# Shaping a nanobody against a RelE/ParE family toxin

The target is a type II toxin-antitoxin system toxin of the RelE/ParE family, from Bacteroidia, and the sequence shown may be one domain of it. The site is a mostly helical surface with an adjoining strand, mixing hydrophobic and charged side chains.

Target: MKNTCKVIWSFEAVDNLDAIINWLEKNWSEKEIKKFLLKLKNQIKIIQNQPLSFPKSQFIAARKSVLSKHLTIYYNYKEESIYILSIFDSRQALQKLIK

Starting nanobody: QVQLVESGGGLVQPRGSLRLSCAASGFFFRYSDFSWYRQAPGKEREMVSTIKASDGSTNYSDSVKGRFTISRDNAKNTVYLHMNSLKPEDTAVYYCNAELLGFRPWGQGTQVTVSS

A model of the two together, with the target as the first chain:
């Protein structure tokens, strides 16, 4: 019998996802947004199946899983649960700096 | 911040109709599966209906099948529960619940009371 790790989102991670989707909706079609969400879903499944296989971050107490050129998932694994701590978007961070 | 806000509850006579609404944030709404649950005093919370984001497919508990209809309006970022042929047994607090990528927020609930 297979147990699937629970996925728990921090408020920061939910806010990160909201910002990413809002940006995508301004610049991309709904089809492309659905592809992004499917890619994210699949990456979370990989994390759930192999939670200790991704490298630890040298800067914060978390593991990181690269989703794409611009997006990285930061998470912890504890007590049979995956804690999604943030989704870092390098495009959004750059936009803040360029201002 | 993502929030679910239910509305449309109230007092209604038996065999009457009522429409509940659940409003959510834009991105969250369009890509989330939604469910209605209800909880009567002293009873466990039970699923009433679900609607999937992917293809709009719906599911209903046996107790409401044929009387209730779940729908979504992407332009208004709102999920509805259309309740027809209401019975005193439908009296409960109705909760909206969403799911996206393992994130499962709940609304605060709206009271539906069907007079006996």
């Amino acid at each position: 019998m297979k147990n699937t790790c629970k996925v728990i989102w921090s408020f920061e991670a939910v806010d990160n996802l909201d910002a990413i989707i809002n940006w995508l909706e301004k610049n991309w079609s709904e089809k492309e947004i659905k592809k992004f969400l499917l890619k994210l879903k699949n990456q979370i499944k990989i994390i759930q199946n192999q939670p200790l296989s991704f490298p630890k971050s040298q800067f914060i107490a978390a593991r990181k899983s690269v989703l794409s050129k611009h997006l990285t998932i930061y998470y912890n694994y504890k007590e049979e649960s995956i804690y999604i701590l943030s989704i870092f978007d390098s495009r959004q961070a750059l936009q803040k700096l360029i201002k | 911040q993502v929030q679910l806000v239910e509305s449309g509850g109230g007092l209604v006579q038996p065999r009457g109709s009522l429409r509940l609404s659940c409003a959510a944030s834009g991105f969250f709404f369009r890509y989330s599966d939604f469910s209605w649950y209800r909880q009567a005093p002293g009873k466990e919370r039970e699923m009433v209906s679900t609607i999937k984001a992917s293809d709009g497919s719906t599911n209903y508990s046996d107790s409401v099948k044929g009387r209730f209809t779940i729908s979504r309006d992407n332009a208004k970022n709102t999920v509805y529960l259309h309740m027809n042929s209401l019975k005193p047994e439908d009296t409960a607090v109705y909760y909206c619940n969403a799911e996206l990528l393992g994130f499962r927020p709940w609304g605060q609930g709206t009271q539906v009371t069907v007079s006996s």

All structures and binding effects here are computed predictions, not laboratory measurements. Numbering is sequential along each chain and follows no antibody scheme. Every change is in the binder, and each variant is built on, and compared with, the running best.

At the start, the binder's CDR1 loop lies on the helical surface. Its F27 meets target L17, D18 and I21, its R30 pairs with target E25, and its Y31 rests against target I21, I33, K34 and L37. In CDR3, L101 makes a backbone hydrogen bond to target W9, and F103 covers target W9 and V14.

## CDR1 and CDR3 across the site

With Y31W, K52R, L101A and G102F in place, the target is predicted to be engaged better than by the starting design. Glycine 102 only grazed target V7 and W9, whereas phenylalanine reaches target V7, K41, I44, K45 and Q48. The long carbon stems of lysines can make good partners for such a ring. W31 adds a hydrogen bond to target E25 and trades target I21 for E30. A101 keeps the backbone bond to target W9 with less bulk, and neighboring L100 now meets target L37. Position 52 stays off the target.

The credit cannot be divided, and all four changes carry forward. In this new running best, binder F28 occupies the patch that F27 held, and R30 pairs with target E30.

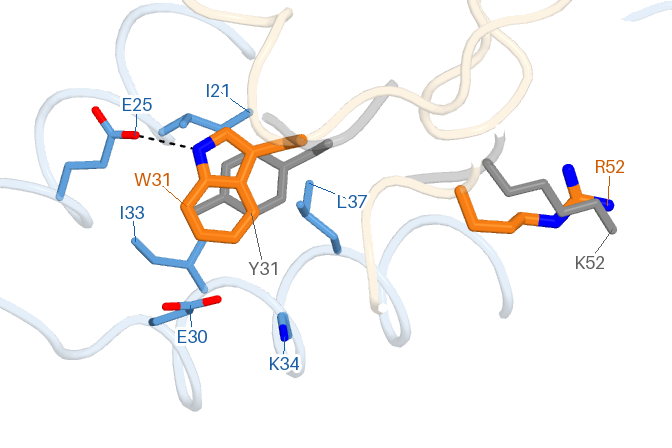
Y31W and K52R with target I21, E25, E30, I33, K34 and L37, showing old side chains in gray, new ones in orange and target residues in blue. Throughout, dashed lines are the polar contacts of just the one model drawn; a bond that most other predictions lack is treated as absent in the text.

Next come L100F and F102W, and the predicted call is greatly reduced binding. Leucine 100 rested on target L37, and phenylalanine 102 lay between target V7 and the helix carrying I44. Enlarging both may crowd CDR3, but the variant cannot be placed reliably, so that remains a guess.

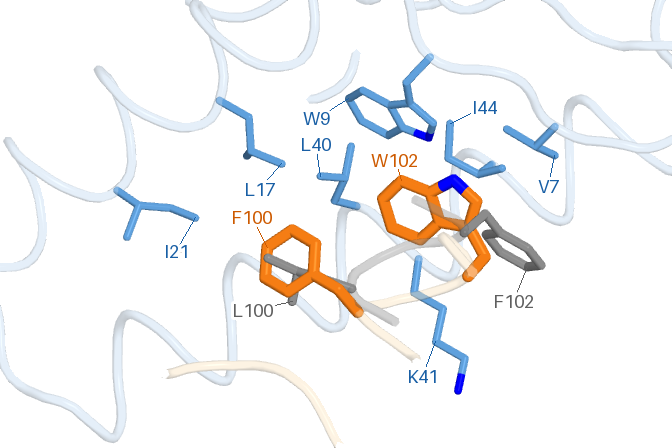
F102W and L100F with target V7, W9, L17, I21, L40, K41 and I44.

W31I is predicted to be strongly unfavorable for binding. Tryptophan spanned target E30, I33, K34 and L37 while donating a hydrogen bond to E25. Isoleucine cannot make that bond and only brushes target E30 and L37. The binder moves, and even CDR3 loses the bond from A101 to target W9. Hydrophobicity alone is evidently not enough at position 31, where a broad ring seems to steady the whole arrangement.

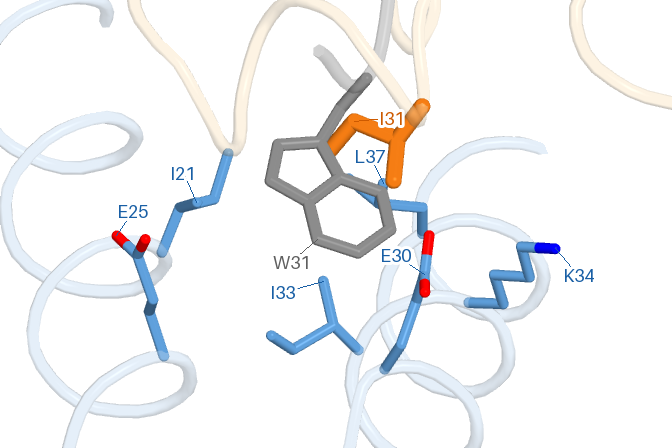
W31I with target I21, E25, E30, I33, K34 and L37.

## The CDR3 tip beside the target's strand

The variant with F27W, F28Y, F102E and F103Y shows poorer predicted binding. W27 takes over target L17, D18 and I21 and hydrogen bonds to D18, while Y28 leaves that patch. Y103 keeps its predecessor's partners. E102 loses target K41 and K45, forming no salt bridge despite its opposite charge, and W31 loses its bond to target E25. Those losses may outweigh what W27 adds.

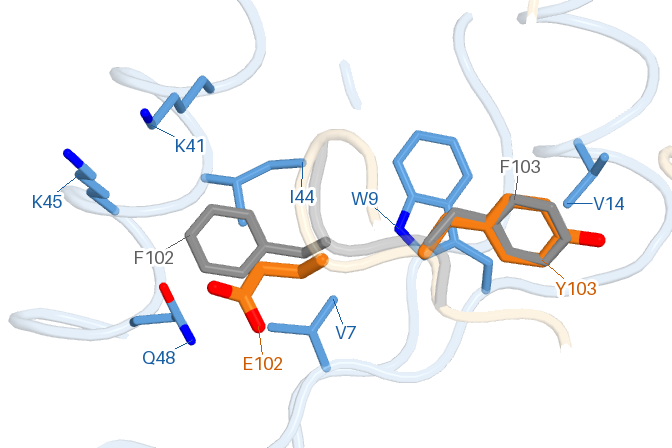
F102E and F103Y with target V7, W9, V14, K41, I44, K45 and Q48.

Seemingly, the variant with R52Y, S54A, F102N and F103Y has lower predicted affinity than the running best. Position 52 remains clear of the target, A54 retains serine's backbone bond to target K34, and Y103 still covers target W9 and V14. N102 hydrogen bonds to target W9 but gives up K41, K45 and Q48. Binder E99 gains a salt bridge to target K41, while A101 loses its backbone bond. The new polar links appear to be a poor exchange for the ring's coverage.

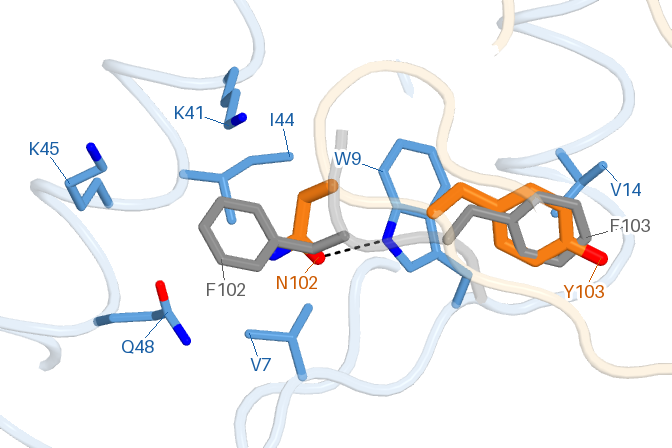
F102N and F103Y with target V7, W9, V14, K41, I44, K45 and Q48.

Owing to F27L, R30I, F102L and F103L together, the modelled complex weakens. L27 and L103 keep the same partners, but I30 forfeits the salt bridge to target E30, and L102 falls short of target K45 and Q48. Binder E99 and A101 pick up target K41, yet A101 again loses its bond to target W9. Lost charge pairing and shorter reach could both contribute.

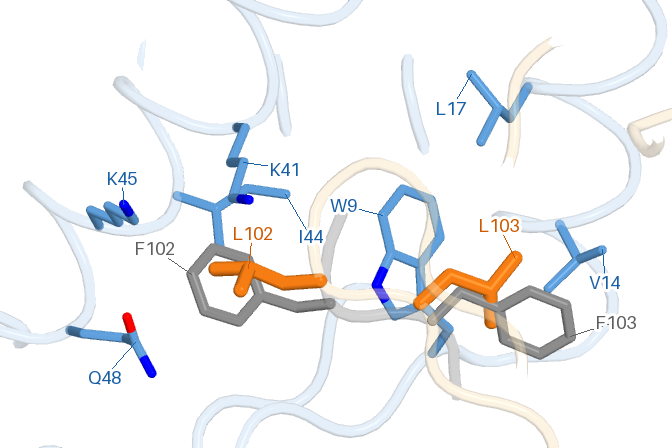
F102L and F103L with target W9, V14, L17, K41, I44, K45 and Q48.

With L100F and F103L in place, the target is predicted to be engaged far worse than by the running best. F100 extends from target L37 to L17 and I21, and L103 still meets target W9 and V14. The contacts do not explain the drop, a reminder that touching more residues need not mean fitting better.

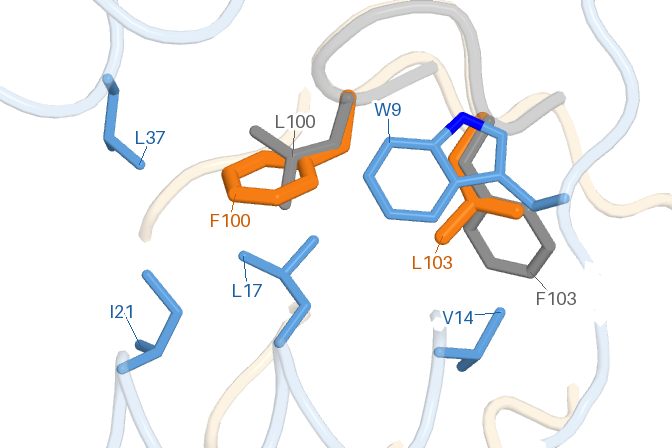
L100F and F103L with target W9, V14, L17, I21 and L37.

For F27Y, R30F, F102V and F103L, the predicted call is sharply reduced binding. No trustworthy binding geometry emerges. The changes remove the charge that paired with target E30 and both aromatic rings at the CDR3 tip, so several supports may fail together. The running best still holds only the first variant's changes.

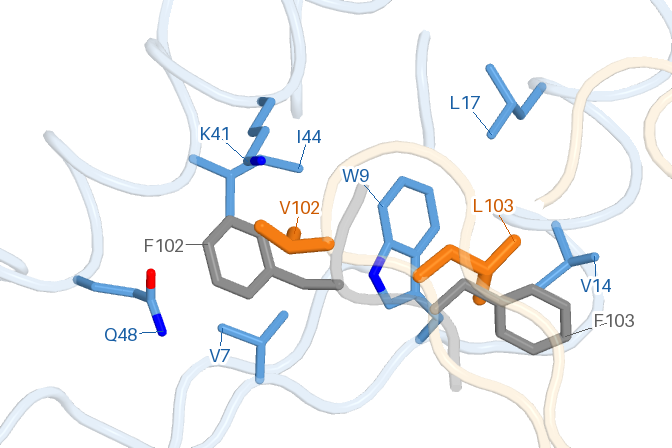
F102V and F103L with target V7, W9, V14, L17, K41, I44 and Q48.

## The surface around target D18 and its neighbors

F28I is predicted to be favorable for binding. Phenylalanine lay against target L17, D18 and I21. Isoleucine lets go of L17, keeps the other two and gains a backbone hydrogen bond to D18. The smaller, branched side chain may let the main chain settle closer to the helix. This change stands alone, so it earns the credit, and it joins the running best.

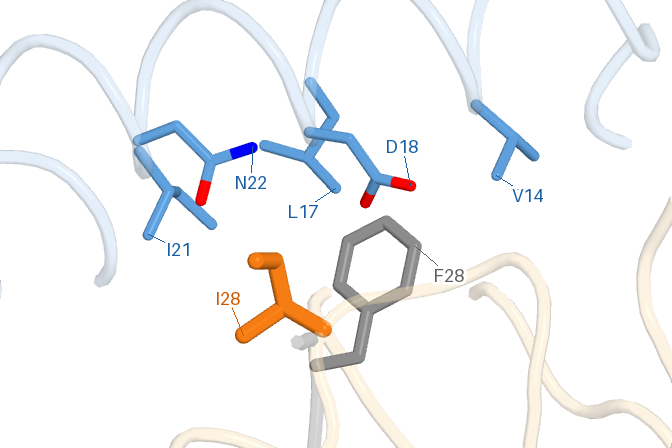
F28I with target V14, L17, D18, I21 and N22.

The variant with E99D and L100Y shows better predicted binding. Leucine 100 had been touching target L17 and L37. Tyrosine instead lies along target V14, L17 and D18 and hydrogen bonds to D18, suiting a patch where hydrophobic surface borders an acid. Neither residue at position 99 holds a lasting contact, and F102 slips away from target Q48. Tyrosine's hydroxyl may explain the contrast with the L100F variants, though the accompanying changes differ. Both changes carry forward.

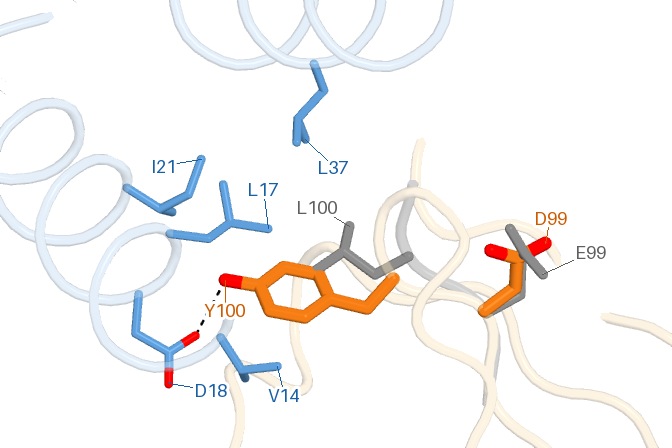
L100Y and E99D with target V14, L17, D18, I21 and L37.

Seemingly, the variant with W31Y and F102Y has lower predicted affinity than the running best. Y31 keeps target I21, E30, I33 and L37 but loses K34 and the hydrogen bond to E25. Y102 has the same partners as phenylalanine, and Y100 gains target I21. The visible losses point to position 31, although a cost from the added hydroxyl at 102 cannot be excluded.

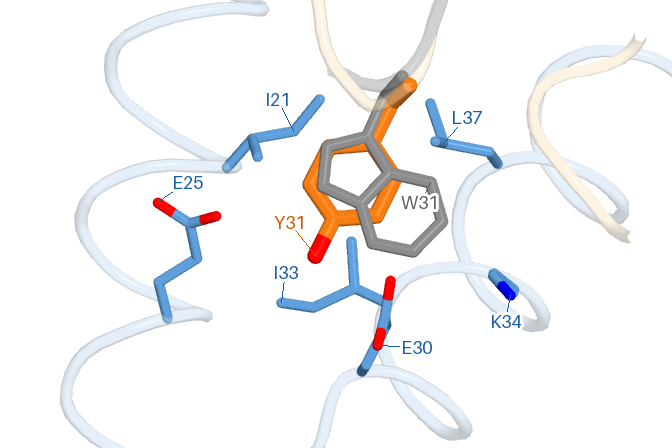
W31Y with target I21, E25, E30, I33, K34 and L37.

Owing to F27V and F102R, the modelled complex weakens greatly. R102 makes a backbone bond to target W9 but leaves V7 and brings a positive charge near target K45. Position 27, previously just skimming target V14 and D18, moves onto target I21, while I28 loses its hold on D18 and I21. Binder Q1 reaches target F11, and R30 and W31 gain contacts with target E25. Repulsion and a displaced CDR1 plausibly outweigh those gains.

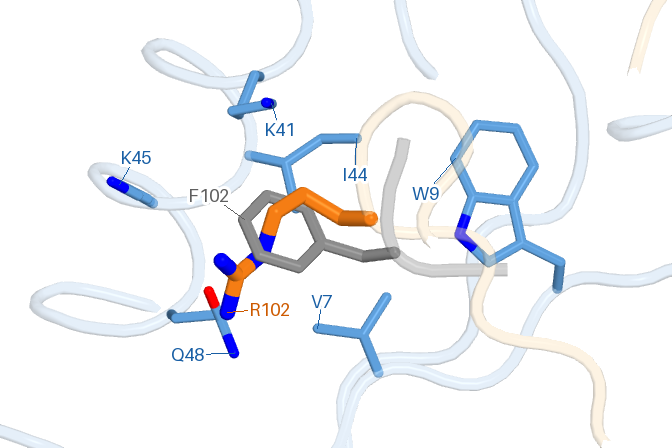
F102R with target V7, W9, K41, I44, K45 and Q48.

## CDR3 near target W9 and L40

With A101L in place, the target is predicted to be engaged worse than by the running best. Both residues make the backbone bond to target W9 and touch L40, and leucine adds contacts with target W9, L17, K41 and I44. Meanwhile, target I21 passes from binder W31 to Y100. The extra contacts do not account for the decline, though the bulk may nudge the loops out of their preferred fit. This reversal suggests that L101A helped in the first variant.

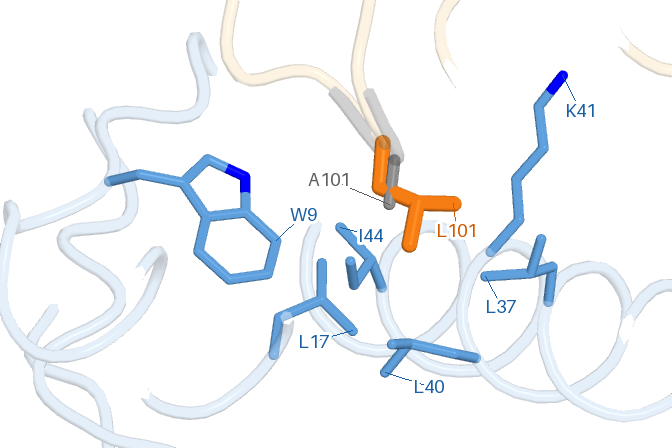
A101L with target W9, L17, L37, L40, K41 and I44.

For A101D, the predicted call is greatly reduced binding, and the binder finds no dependable placement. Alanine's methyl group sat against target L40, in largely hydrophobic surroundings. Aspartate would have to shed water to put a charge there, which is a likely cost.

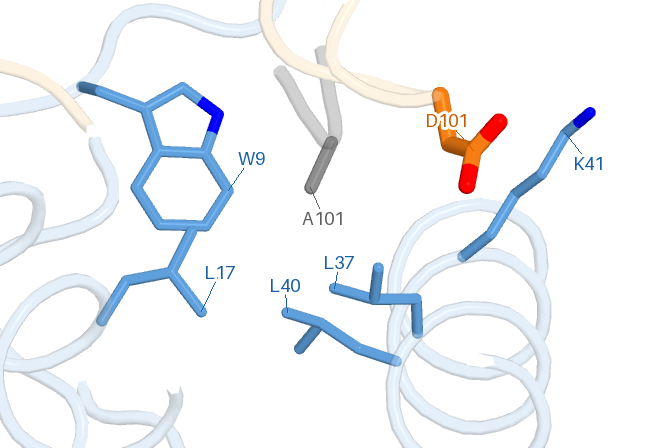
A101D with target W9, L17, L37, L40 and K41.

The combination of F27L, R30Q, Y100R and F103Y is predicted to be strongly unfavorable for binding. The modelled arrangement is too uncertain to read new contacts from. Glutamine cannot keep the salt bridge to target E30, and arginine replaces the ring that lay over target V14 and L17, but no single change can be blamed.

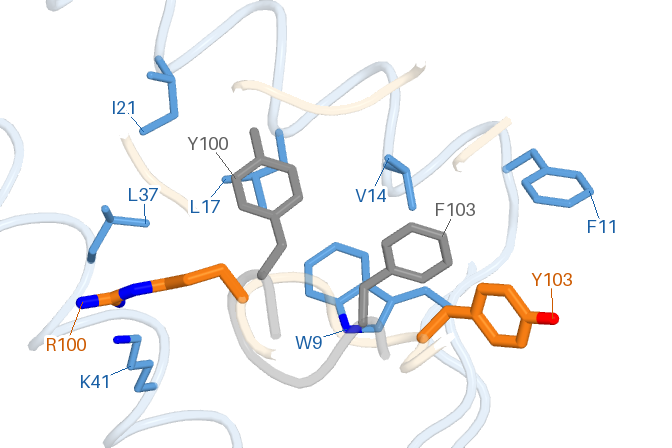
Y100R and F103Y, overlaid on the running best's pose, with target W9, F11, V14, L17, I21, L37 and K41.

## CDR1 and CDR2 at the edges of the site

The F27Y variant shows much poorer predicted binding. Phenylalanine only skimmed target V14 and D18, whereas tyrosine settles on target D18, I21 and N22 and makes a backbone bond to D18. Binder V2 gains target V14 and I28 gains target L17, but Y100 loses its bond to target D18 and W31 loses target I21. R30 switches from target E30 to E25. The local gain seems to come at the price of rearranging the interface.

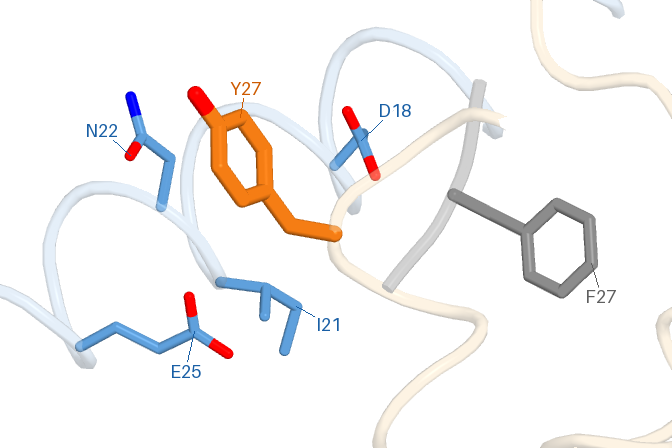
F27Y, with the old binder overlaid on the new pose, and target D18, I21, N22 and E25.

Seemingly, the variant with G26Y, I28P, A101R and F102V has far lower predicted affinity than the running best. It yields no credible complex, so explanations are tentative. Tyrosine replaces a flexible glycine near target V14 and D18, and proline lacks the backbone NH with which I28 could bond to target D18. Arginine brings bulk and charge beside target L40, while valine shortens the reach toward target K45.

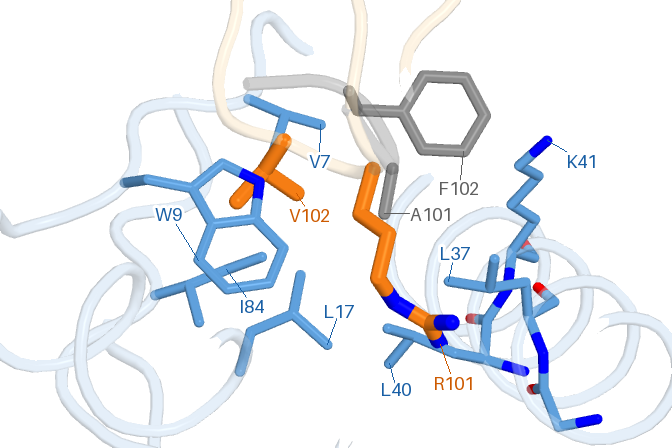
F102V and A101R, overlaid on the running best's pose, with target V7, W9, L17, F36, L37, L40, K41 and I84.

Owing to F27T, the modelled complex weakens greatly. Threonine hydrogen bonds to target D18 through both backbone and side chain, and touches target N22. Binder V2 gains target V14 and Y100 gains target I21. As with F27Y, however, Y100 loses its bond to target D18, W31 loses target I21 and R30 switches to target E25. Two very different hydroxyl-bearing residues cause similar disruption, suggesting that drawing position 27 onto target D18 competes with a better arrangement.

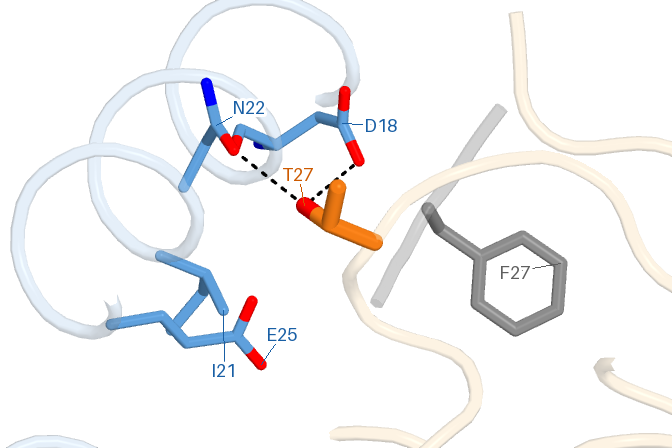
F27T, with the old binder overlaid on the new pose, and target D18, I21, N22 and E25.

With S54I in place, the target is predicted to be engaged about as well as by the running best. Serine's backbone hydrogen bond to target K34 gives way to isoleucine resting against the same lysine. The exchange appears roughly even, and the change is not kept.

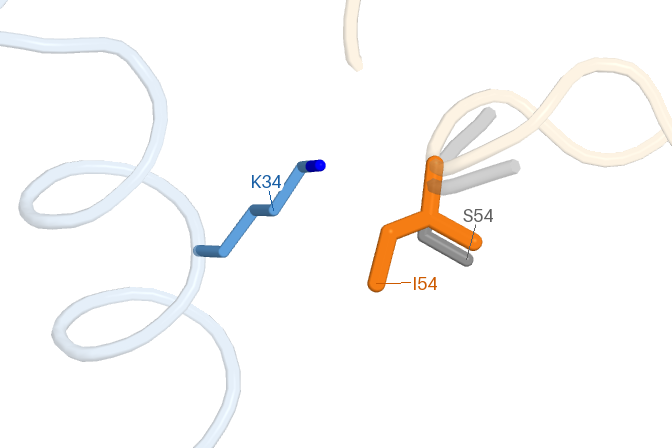
S54I with target K34.

## The whole interface

The overall best design carries F28I, Y31W, K52R, E99D, L100Y, L101A and G102F. It is predicted to bind far better than the start, with a confidently modelled interface.

Final nanobody: QVQLVESGGGLVQPRGSLRLSCAASGFIFRWSDFSWYRQAPGKEREMVSTIRASDGSTNYSDSVKGRFTISRDNAKNTVYLHMNSLKPEDTAVYYCNADYAFFRPWGQGTQVTVSS

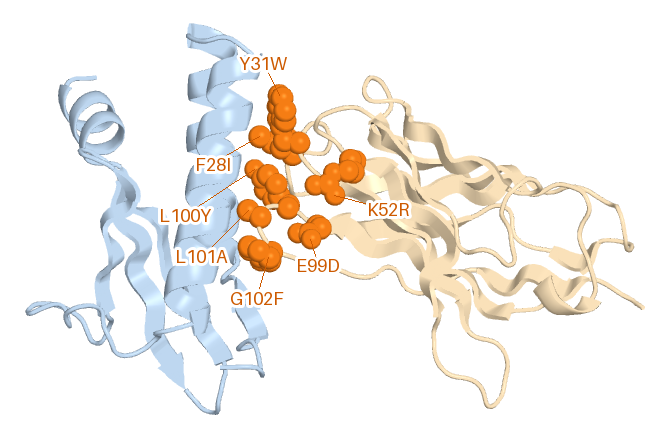
The final complex, with the target in pale blue, the binder in pale orange and the side chains that differ from the start as orange spheres.

In CDR1, the predictions favor tryptophan at 31, broad enough to cover target I21, E30, I33, K34 and L37 while bonding to E25. They favor isoleucine at 28, with its backbone bonded to target D18. Arginine at 30, paired with target E30, and phenylalanine at 27 are best retained, although R30 is never changed alone.

In CDR3, they favor a small alanine among aromatic rings. Y100 covers target V14 and L17 and bonds to D18, while A101 sits against target L40 with its backbone bonded to W9. F102 spans target V7, K41, I44 and K45, and F103 covers target W9 and V14. The evidence for these three rings comes from combined changes. Position 54 tolerates isoleucine as well as serine, and positions 52 and 99 make no lasting contact in this design.

The predictions argue against a smaller side chain at 31, bulk or charge at 101, and tyrosine or threonine at 27. Variants with a polar, charged or shorter residue at 102 also fare poorly. Above all, they disfavor new contacts that displace the hydrogen bonds already linking the binder to target W9, D18 and E25.